The target is a lipoyl-binding domain-containing protein from unclassified Candidatus Bipolaricaulota.

Target sequence: MKERKDILLPDLGEVEEVTVVGWLKRVGDLVAEGDDLVEVETEKTTFVVPAPASGRIERIAVEKGDKVRIGGLLGEIAID

Starting nanobody: QVQLVESGGGLVQAGGSLRLSCAASGFTHKLYILAWYRQAPGKEREWVAAIIVQTDEIKYADSVKGRFTISRDNAKNTVYLQMNSLKPEDTAVYYCYVFSVGQYWGQGTQVTVSA

Computed backbone of the complex, before any changes:
């Protein structure tokens, strides 16, 4: 069974939720740990969520305009 | 090896000050979020202060605004929490938090504020 790694929205402090600005990758893309994956925004700032592991983007769970709470699922990476 | 080493906790009288330090080492990627959390006995861990490194935004919980200051030393990958005007309700284990392609937690340092 291949291992999977969830792409989760990290805790940003007092912010309860963010809005997805857009993905910089698509399903099927190979990524390295630390690669820029998805930009999110709050009222005052933006944050680019990095890949938590190297692998292939298997799932994108949210799209532009969606609201996501802290710890929410953004997508999944399949790890060989 | 990723390590977060906290220091600076202790016993202090109400109205006093403490400075917490968290030395971060072993990271192979940039640090994206630097924060302090705390947990009092029988309560859930709560956020205290954070630096969003990408934007240099600094945030504080309402309960500590004006009393606590978070800062960092980029050259040493060290984050600080200056705690002034301490109150008994600030008594907790304080945890360093770092986000760098993953979430990392220190083991915690006890802060006890006596009346």
């Amino acid at each position: 069974m291949k291992e999977r790694k969830d792409i989760l929205l990290p805790d940003l402090g007092e912010v309860e939720e963010v809005t997805v600005v857009g993905w910089l990758k698509r399903v099927g893309d190979l990524v390295a740990e630390g690669d820029d994956l998805v930009e999110v925004e709050t009222e005052k700032t933006t944050f680019v969520v990095p890949a938590p592991a190297s692998g292939r983007i298997e799932r994108i769970a949210v799209e532009k305009g969606d609201k996501v709470r802290i710890g929410g699922l953004l997508g999944e990476i399949a790890i060989d | 090896q990723v390590q977060l080493v906290e220091s600076g906790g202790g016993l202090v009288q109400a109205g006093g000050s403490l400075r917490l330090s968290c030395a971060a080492s072993g990271f192979t990627h940039k640090l994206y979020i630097l924060a302090w959390y705390r947990q009092a006995p029988g309560k859930e861990r709560e956020w205290v202060a954070a630096i969003i490194v990408q934007t240099d935004e600094i945030k504080y919980a309402d309960s500590v605004k004006g009393r606590f200051t978070i800062s960092r030393d980029n050259a040493k990958n060290t984050v600080y929490l200056q705690m002034n005007s301490l109150k008994p309700e600030d008594t907790a284990v304080y945890y360093c938090y770092v986000f760098s392609v993953g979430q990392y937690w220190g083991q915690g340092t006890q802060v006890t504020v006596s009346a």

None of these binders has been made or assayed; all structures and binding effects are predictions.

The first variant combines I33V, Q54L and K59R (numbered sequentially along the chain), which make for essentially unchanged predicted binding. The smaller Val33 keeps the target's Leu12 and Phe47 but loses Pro10, and Leu54 gives up contact with Phe47 and a hydrogen bond to the Val48 backbone. Arg59 bonds to the Leu12 backbone as lysine does, while the binder's Tyr97 gains a possibly compensating contact with Asp11. The starting design remains the parent, the best design so far.

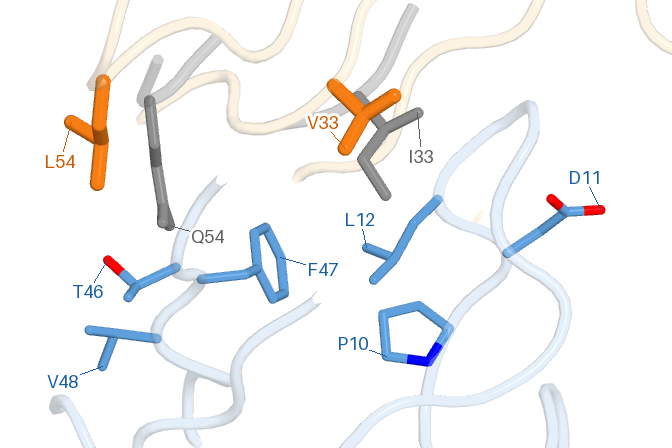
I33V and Q54L near target Pro10, Leu12, Phe47 and Val48, with old side chains gray, new ones orange and target residues blue. Only one of the repeated predictions is pictured each time, with dashes for its possible hydrogen bonds; the text goes by what most predictions agree on, which may be fewer bonds.

Relative to the parent, Y32R, T55V and F99Y are predicted to make a better binder. Where Tyr32 rests on the target's Phe47 and Pro50, Arg32 keeps Pro50, forms a salt bridge with Asp36 and hydrogen-bonds to the Gly34 and Val48 backbones. Val55 loses threonine's hydrogen bond to target Thr45, and Tyr99 retains Pro10 and Pro50 but here loses Phe47. The arginine network may contribute, although the edits are not separated. All three are carried forward.

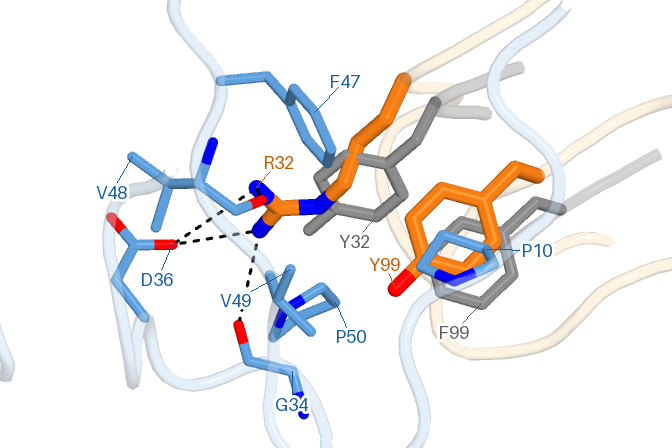
Y32R and F99Y with target Pro10, Gly34, Asp36, Val48 and Pro50.

The R32K variant shows sharply reduced predicted binding. Lys32 lies against the target's Phe47 and Pro50 without the salt bridge or backbone bonds. Positive charge alone seems insufficient: arginine's broad guanidinium group can span several acceptors in a way lysine's amine cannot.

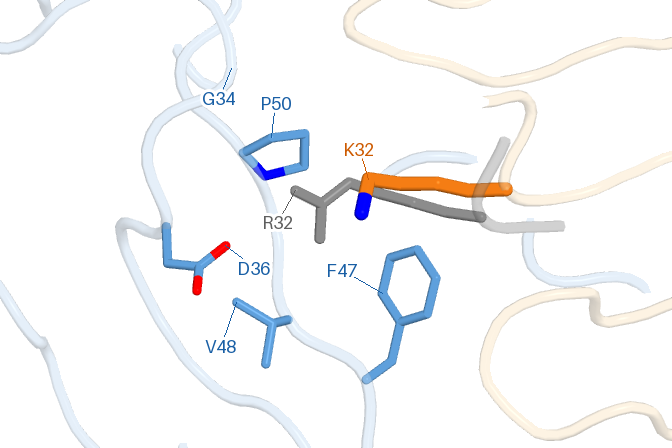
R32K with target Gly34, Asp36, Phe47 and Val48.

R32P makes for a far worse binder in the prediction. The variant cannot be placed reliably on the target, so its contacts are unknown. Proline lacks the donors that engage target Gly34, Asp36 and Val48, and may also distort CDR1.

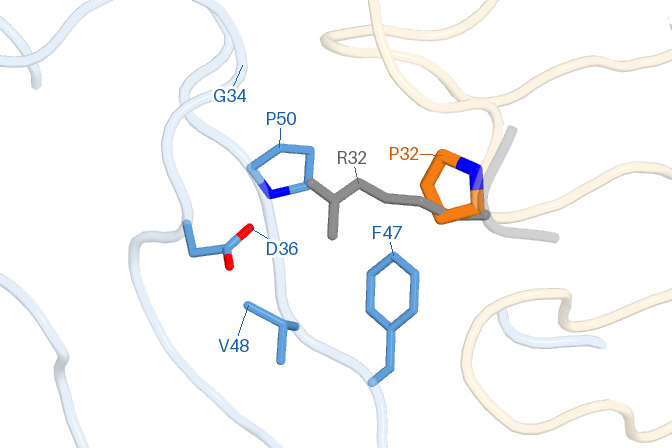
R32P beside target Gly34, Asp36 and Val48.

Compared with the parent, H29F is expected to give a much poorer binder. His29 touches and hydrogen-bonds to the target's Glu33, whereas the variant has no dependable binding geometry. A nonpolar ring is plausibly a poor neighbor for that carboxylate.

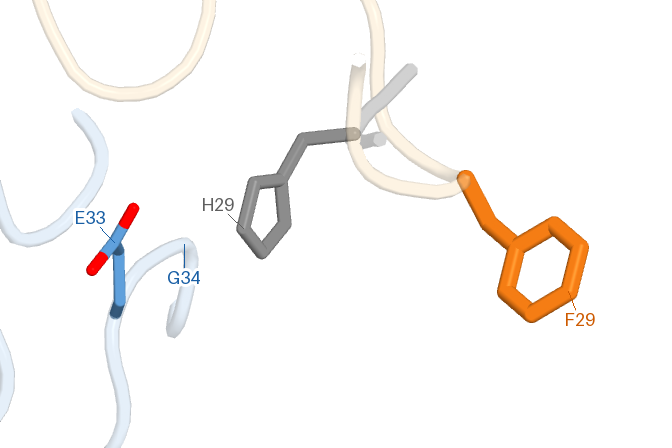
H29F beside target Glu33 and Gly34.

The V101T variant shows improved predicted binding. Val101 sits against the target's Glu33 and Pro50. Threonine, similar in shape, gives up Pro50 but hydrogen-bonds to Glu33, while the binder's His29 loses its own bond to that residue. A small hydroxyl side chain apparently suits this acidic spot better than hydrocarbon, and the variant becomes the parent.

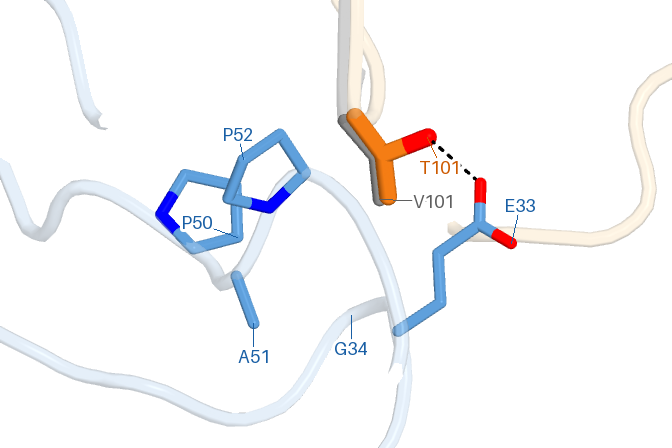
V101T with target Glu33 and Pro50.

Together, R32S, Y99F and Q103R make for much weaker computed binding. Ser32 retains only the target's Phe47, losing the whole polar network. Phe99 keeps tyrosine's partners, Arg103 loses glutamine's glancing contact with target Asp11, and the binder's Gln54 picks up Phe47. Removal of Arg32 is the likeliest cause, though the other edits may contribute.

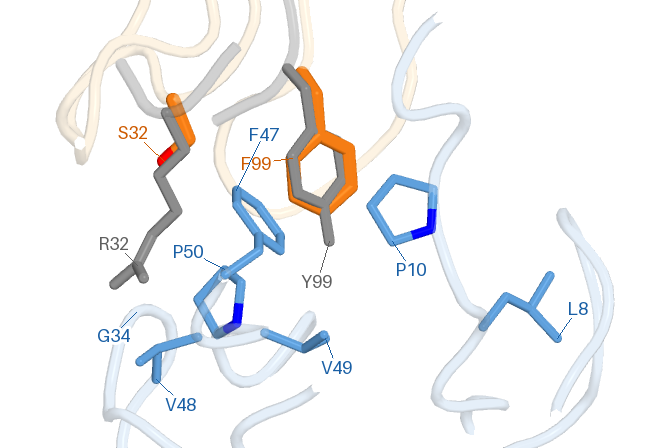
Y99F and R32S among target Pro10, Gly34, Phe47 and Pro50.

Relative to the parent, Q54L gives a poorer predicted binder. Gln54 rests against the target's Val48, but leucine finds no lasting partner. Glutamine bonds to this strand's backbone in the starting design, which suggests that the site suits an amide despite its hydrophobic side chains.

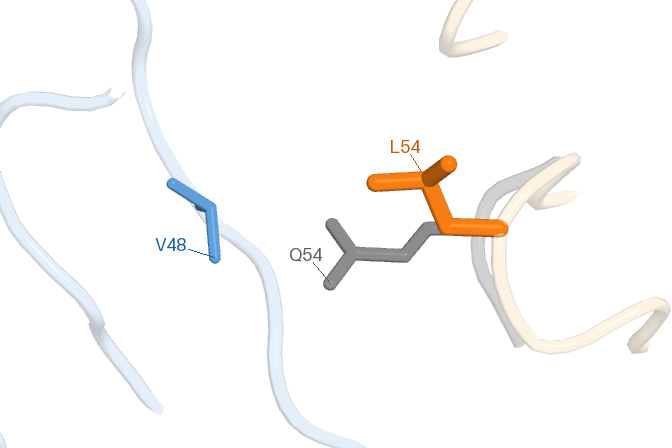
Q54L beside target Val48.

The variant carrying I33H, Y97H and S100Y shows greatly reduced modelled binding. In the parent, Ile33 meets the target's Leu12 and Phe47, while Tyr97 grazes Pro10 and Asp11 and Ser100 grazes Pro50. No trustworthy arrangement emerges for the variant, so contacts cannot apportion blame. A polar histidine facing the hydrophobic Leu12 and Phe47 is one possible cost.

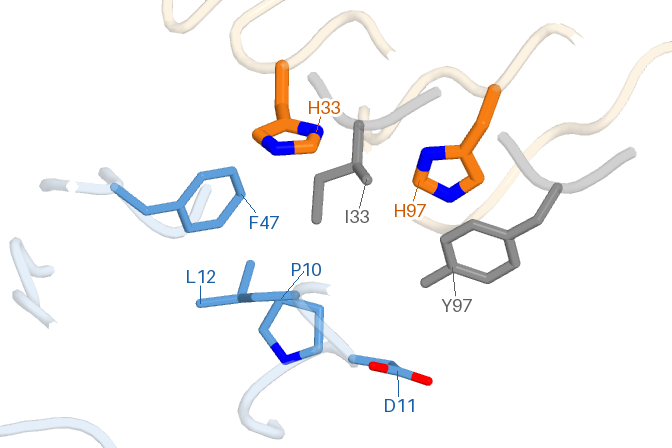
I33H and Y97H with target Pro10, Asp11, Leu12 and Phe47.

R32W is predicted to make for a far worse binder. Trp32 touches only the target's Phe47, and the binder's neighboring Ile33 loses Leu12. A large aromatic surface appears to be no substitute for arginine's salt bridge and backbone bonds.

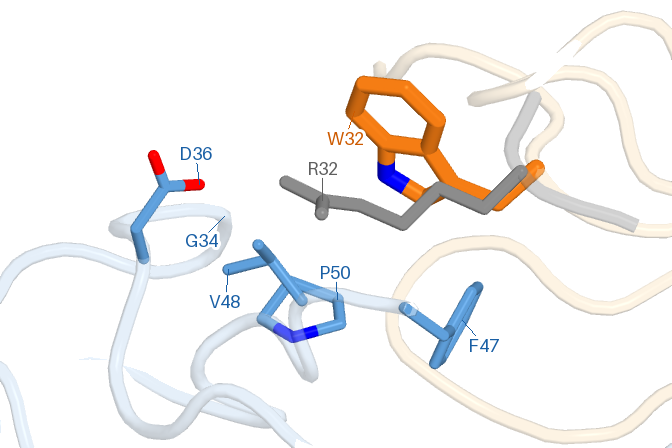
R32W with target Asp36, Phe47 and Pro50.

Set against the parent, Y99N gives a much poorer binder in the calculation. Tyr99 covers the target's Pro10, Phe47 and Pro50, whereas the variant's placement is uncertain. Proline and phenylalanine rings are good partners for an aromatic face, which short, polar asparagine probably cannot replace.

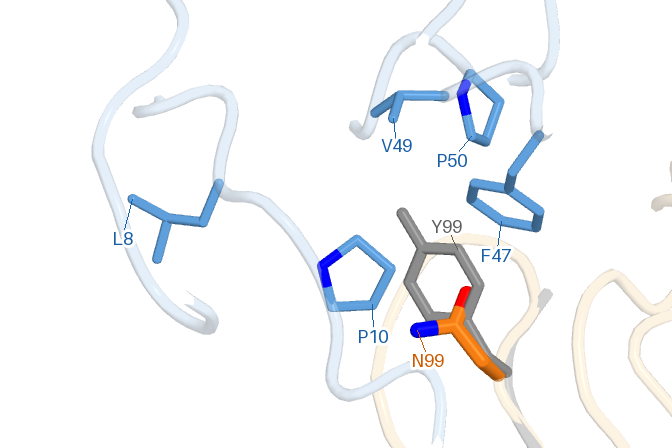
Y99N laid onto the parent's pose, with target Pro10, Phe47 and Pro50.

The variant with I52Q, E57Q and Y97F shows reduced predicted binding. Position 52 stays marginal, shifting from the target's Leu12 and Phe47 toward Thr45, Thr46 and Phe47. Gln57 preserves glutamate's hydrogen bond to target Thr45 but not its packing, and Phe97 loses a faint contact with Pro10. A new salt bridge between binder Lys59 and target Glu14 is apparently not enough to compensate.

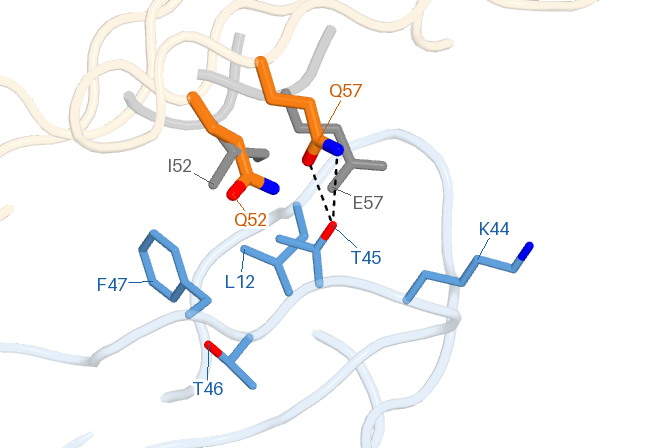
I52Q and E57Q near target Leu12, Thr45, Thr46 and Phe47.

Y97F alone makes for a worse predicted binder. Tyr97 only brushes the target's Pro10 and Asp11, and Phe97 brushes just Asp11. Elsewhere, the binder's Ile33 loses Leu12 and its Gln54 gains Phe47. The hydroxyl seems useful, although these light contacts do not explain why.

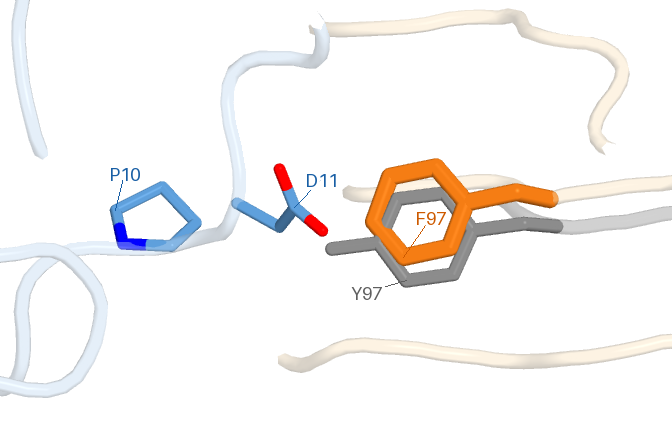
Y97F beside target Pro10 and Asp11.

Relative to the parent, I33F is predicted to make a far better binder. Phe33 keeps isoleucine's contacts with the target's Leu12 and Phe47 and extends to Gly13. The binder's Gln54 gains Phe47, while its Tyr37 no longer rests on Asp11. The larger ring probably fills the hydrophobic space between the target's loop and strand more completely. This variant becomes the parent.

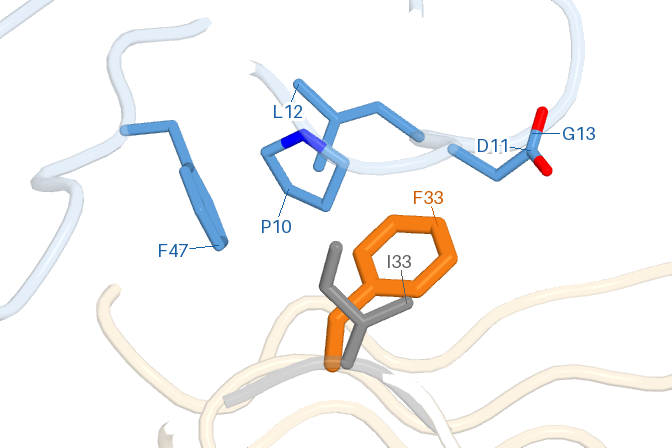
I33F with target Leu12, Gly13 and Phe47.

The variant combining R32L, V55R and Y97F shows much weaker computed binding. Leu32 keeps the target's Phe47 and Pro50 but none of arginine's polar bonds. Phe97 lacks the hydrogen bond that Tyr97 now makes to the target's Asp11 backbone, and the binder's Phe33 loses Gly13 and Phe47. New hydrogen bonds from Arg55 to target Thr46 and from Glu57 to target Thr45 appear too little to offset these combined losses.

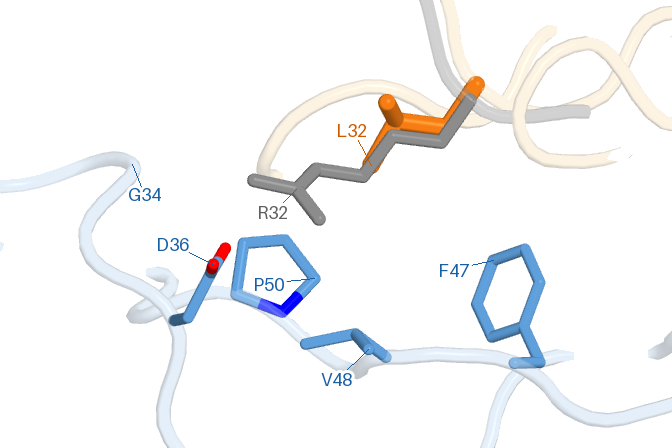
R32L with target Asp36, Phe47 and Pro50.

T101Y makes for a far worse binder in the model. Tyr101 touches the target's Glu33 and reaches Pro52 but forfeits threonine's hydrogen bond to Glu33, which the binder's His29 takes up again. The ring presumably holds its hydroxyl too far out to serve the same role, and the parent stands.

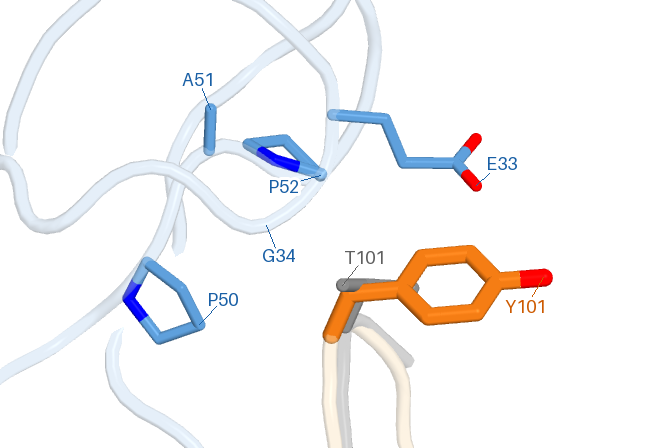
T101Y beside target Glu33 and Pro52.

The best design overall carries Y32R, I33F, T55V, F99Y and V101T. It is predicted to bind far better than the starting nanobody, with a confidently modelled interface.

Final sequence: QVQLVESGGGLVQAGGSLRLSCAASGFTHKLRFLAWYRQAPGKEREWVAAIIVQVDEIKYADSVKGRFTISRDNAKNTVYLQMNSLKPEDTAVYYCYVYSTGQYWGQGTQVTVSA

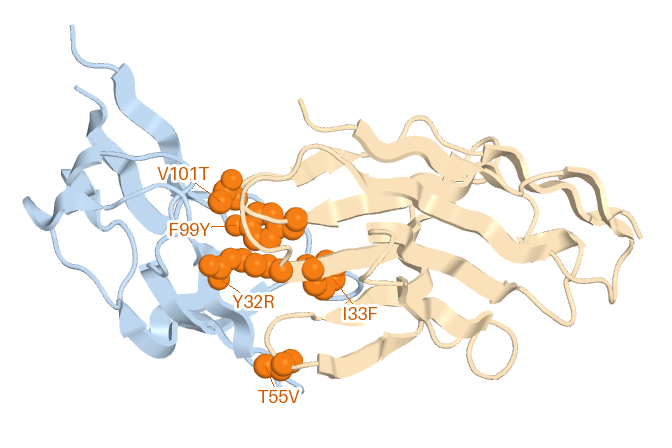
The final complex, with the target pale blue, the binder pale orange and side chains that differ from the start as orange spheres.

The predictions favor an aromatic center bordered by well-placed polar groups. On the binder, phenylalanine at 33 covers the target's Leu12, Gly13 and Phe47, and an aromatic ring at 99 covers Pro10, Phe47 and Pro50. Arginine at 32 ties the target's Asp36 to the Gly34 and Val48 backbones, a role no tested replacement reproduces. Around these, the models prefer threonine at 101 and histidine at 29 beside target Glu33, glutamine at 54 along the Val48 backbone, and tyrosine at 97 at Asp11. The binder's framework residues Tyr37, Arg45 and Trp47 also meet the target's loop from Asp11 to Glu14, though no variant tests them.

The same predictions disfavor replacing the binder's Arg32, even with lysine, shrinking position 99 to asparagine, or putting a bulky ring at 101. They also discourage trading the polar groups at 29, 54 and 97 for plain hydrocarbon. Added hydrophobic bulk is favored where it faces the target's Leu12 and Phe47, while the surrounding carboxylates and exposed backbone call for hydrogen-bonding partners of suitable reach.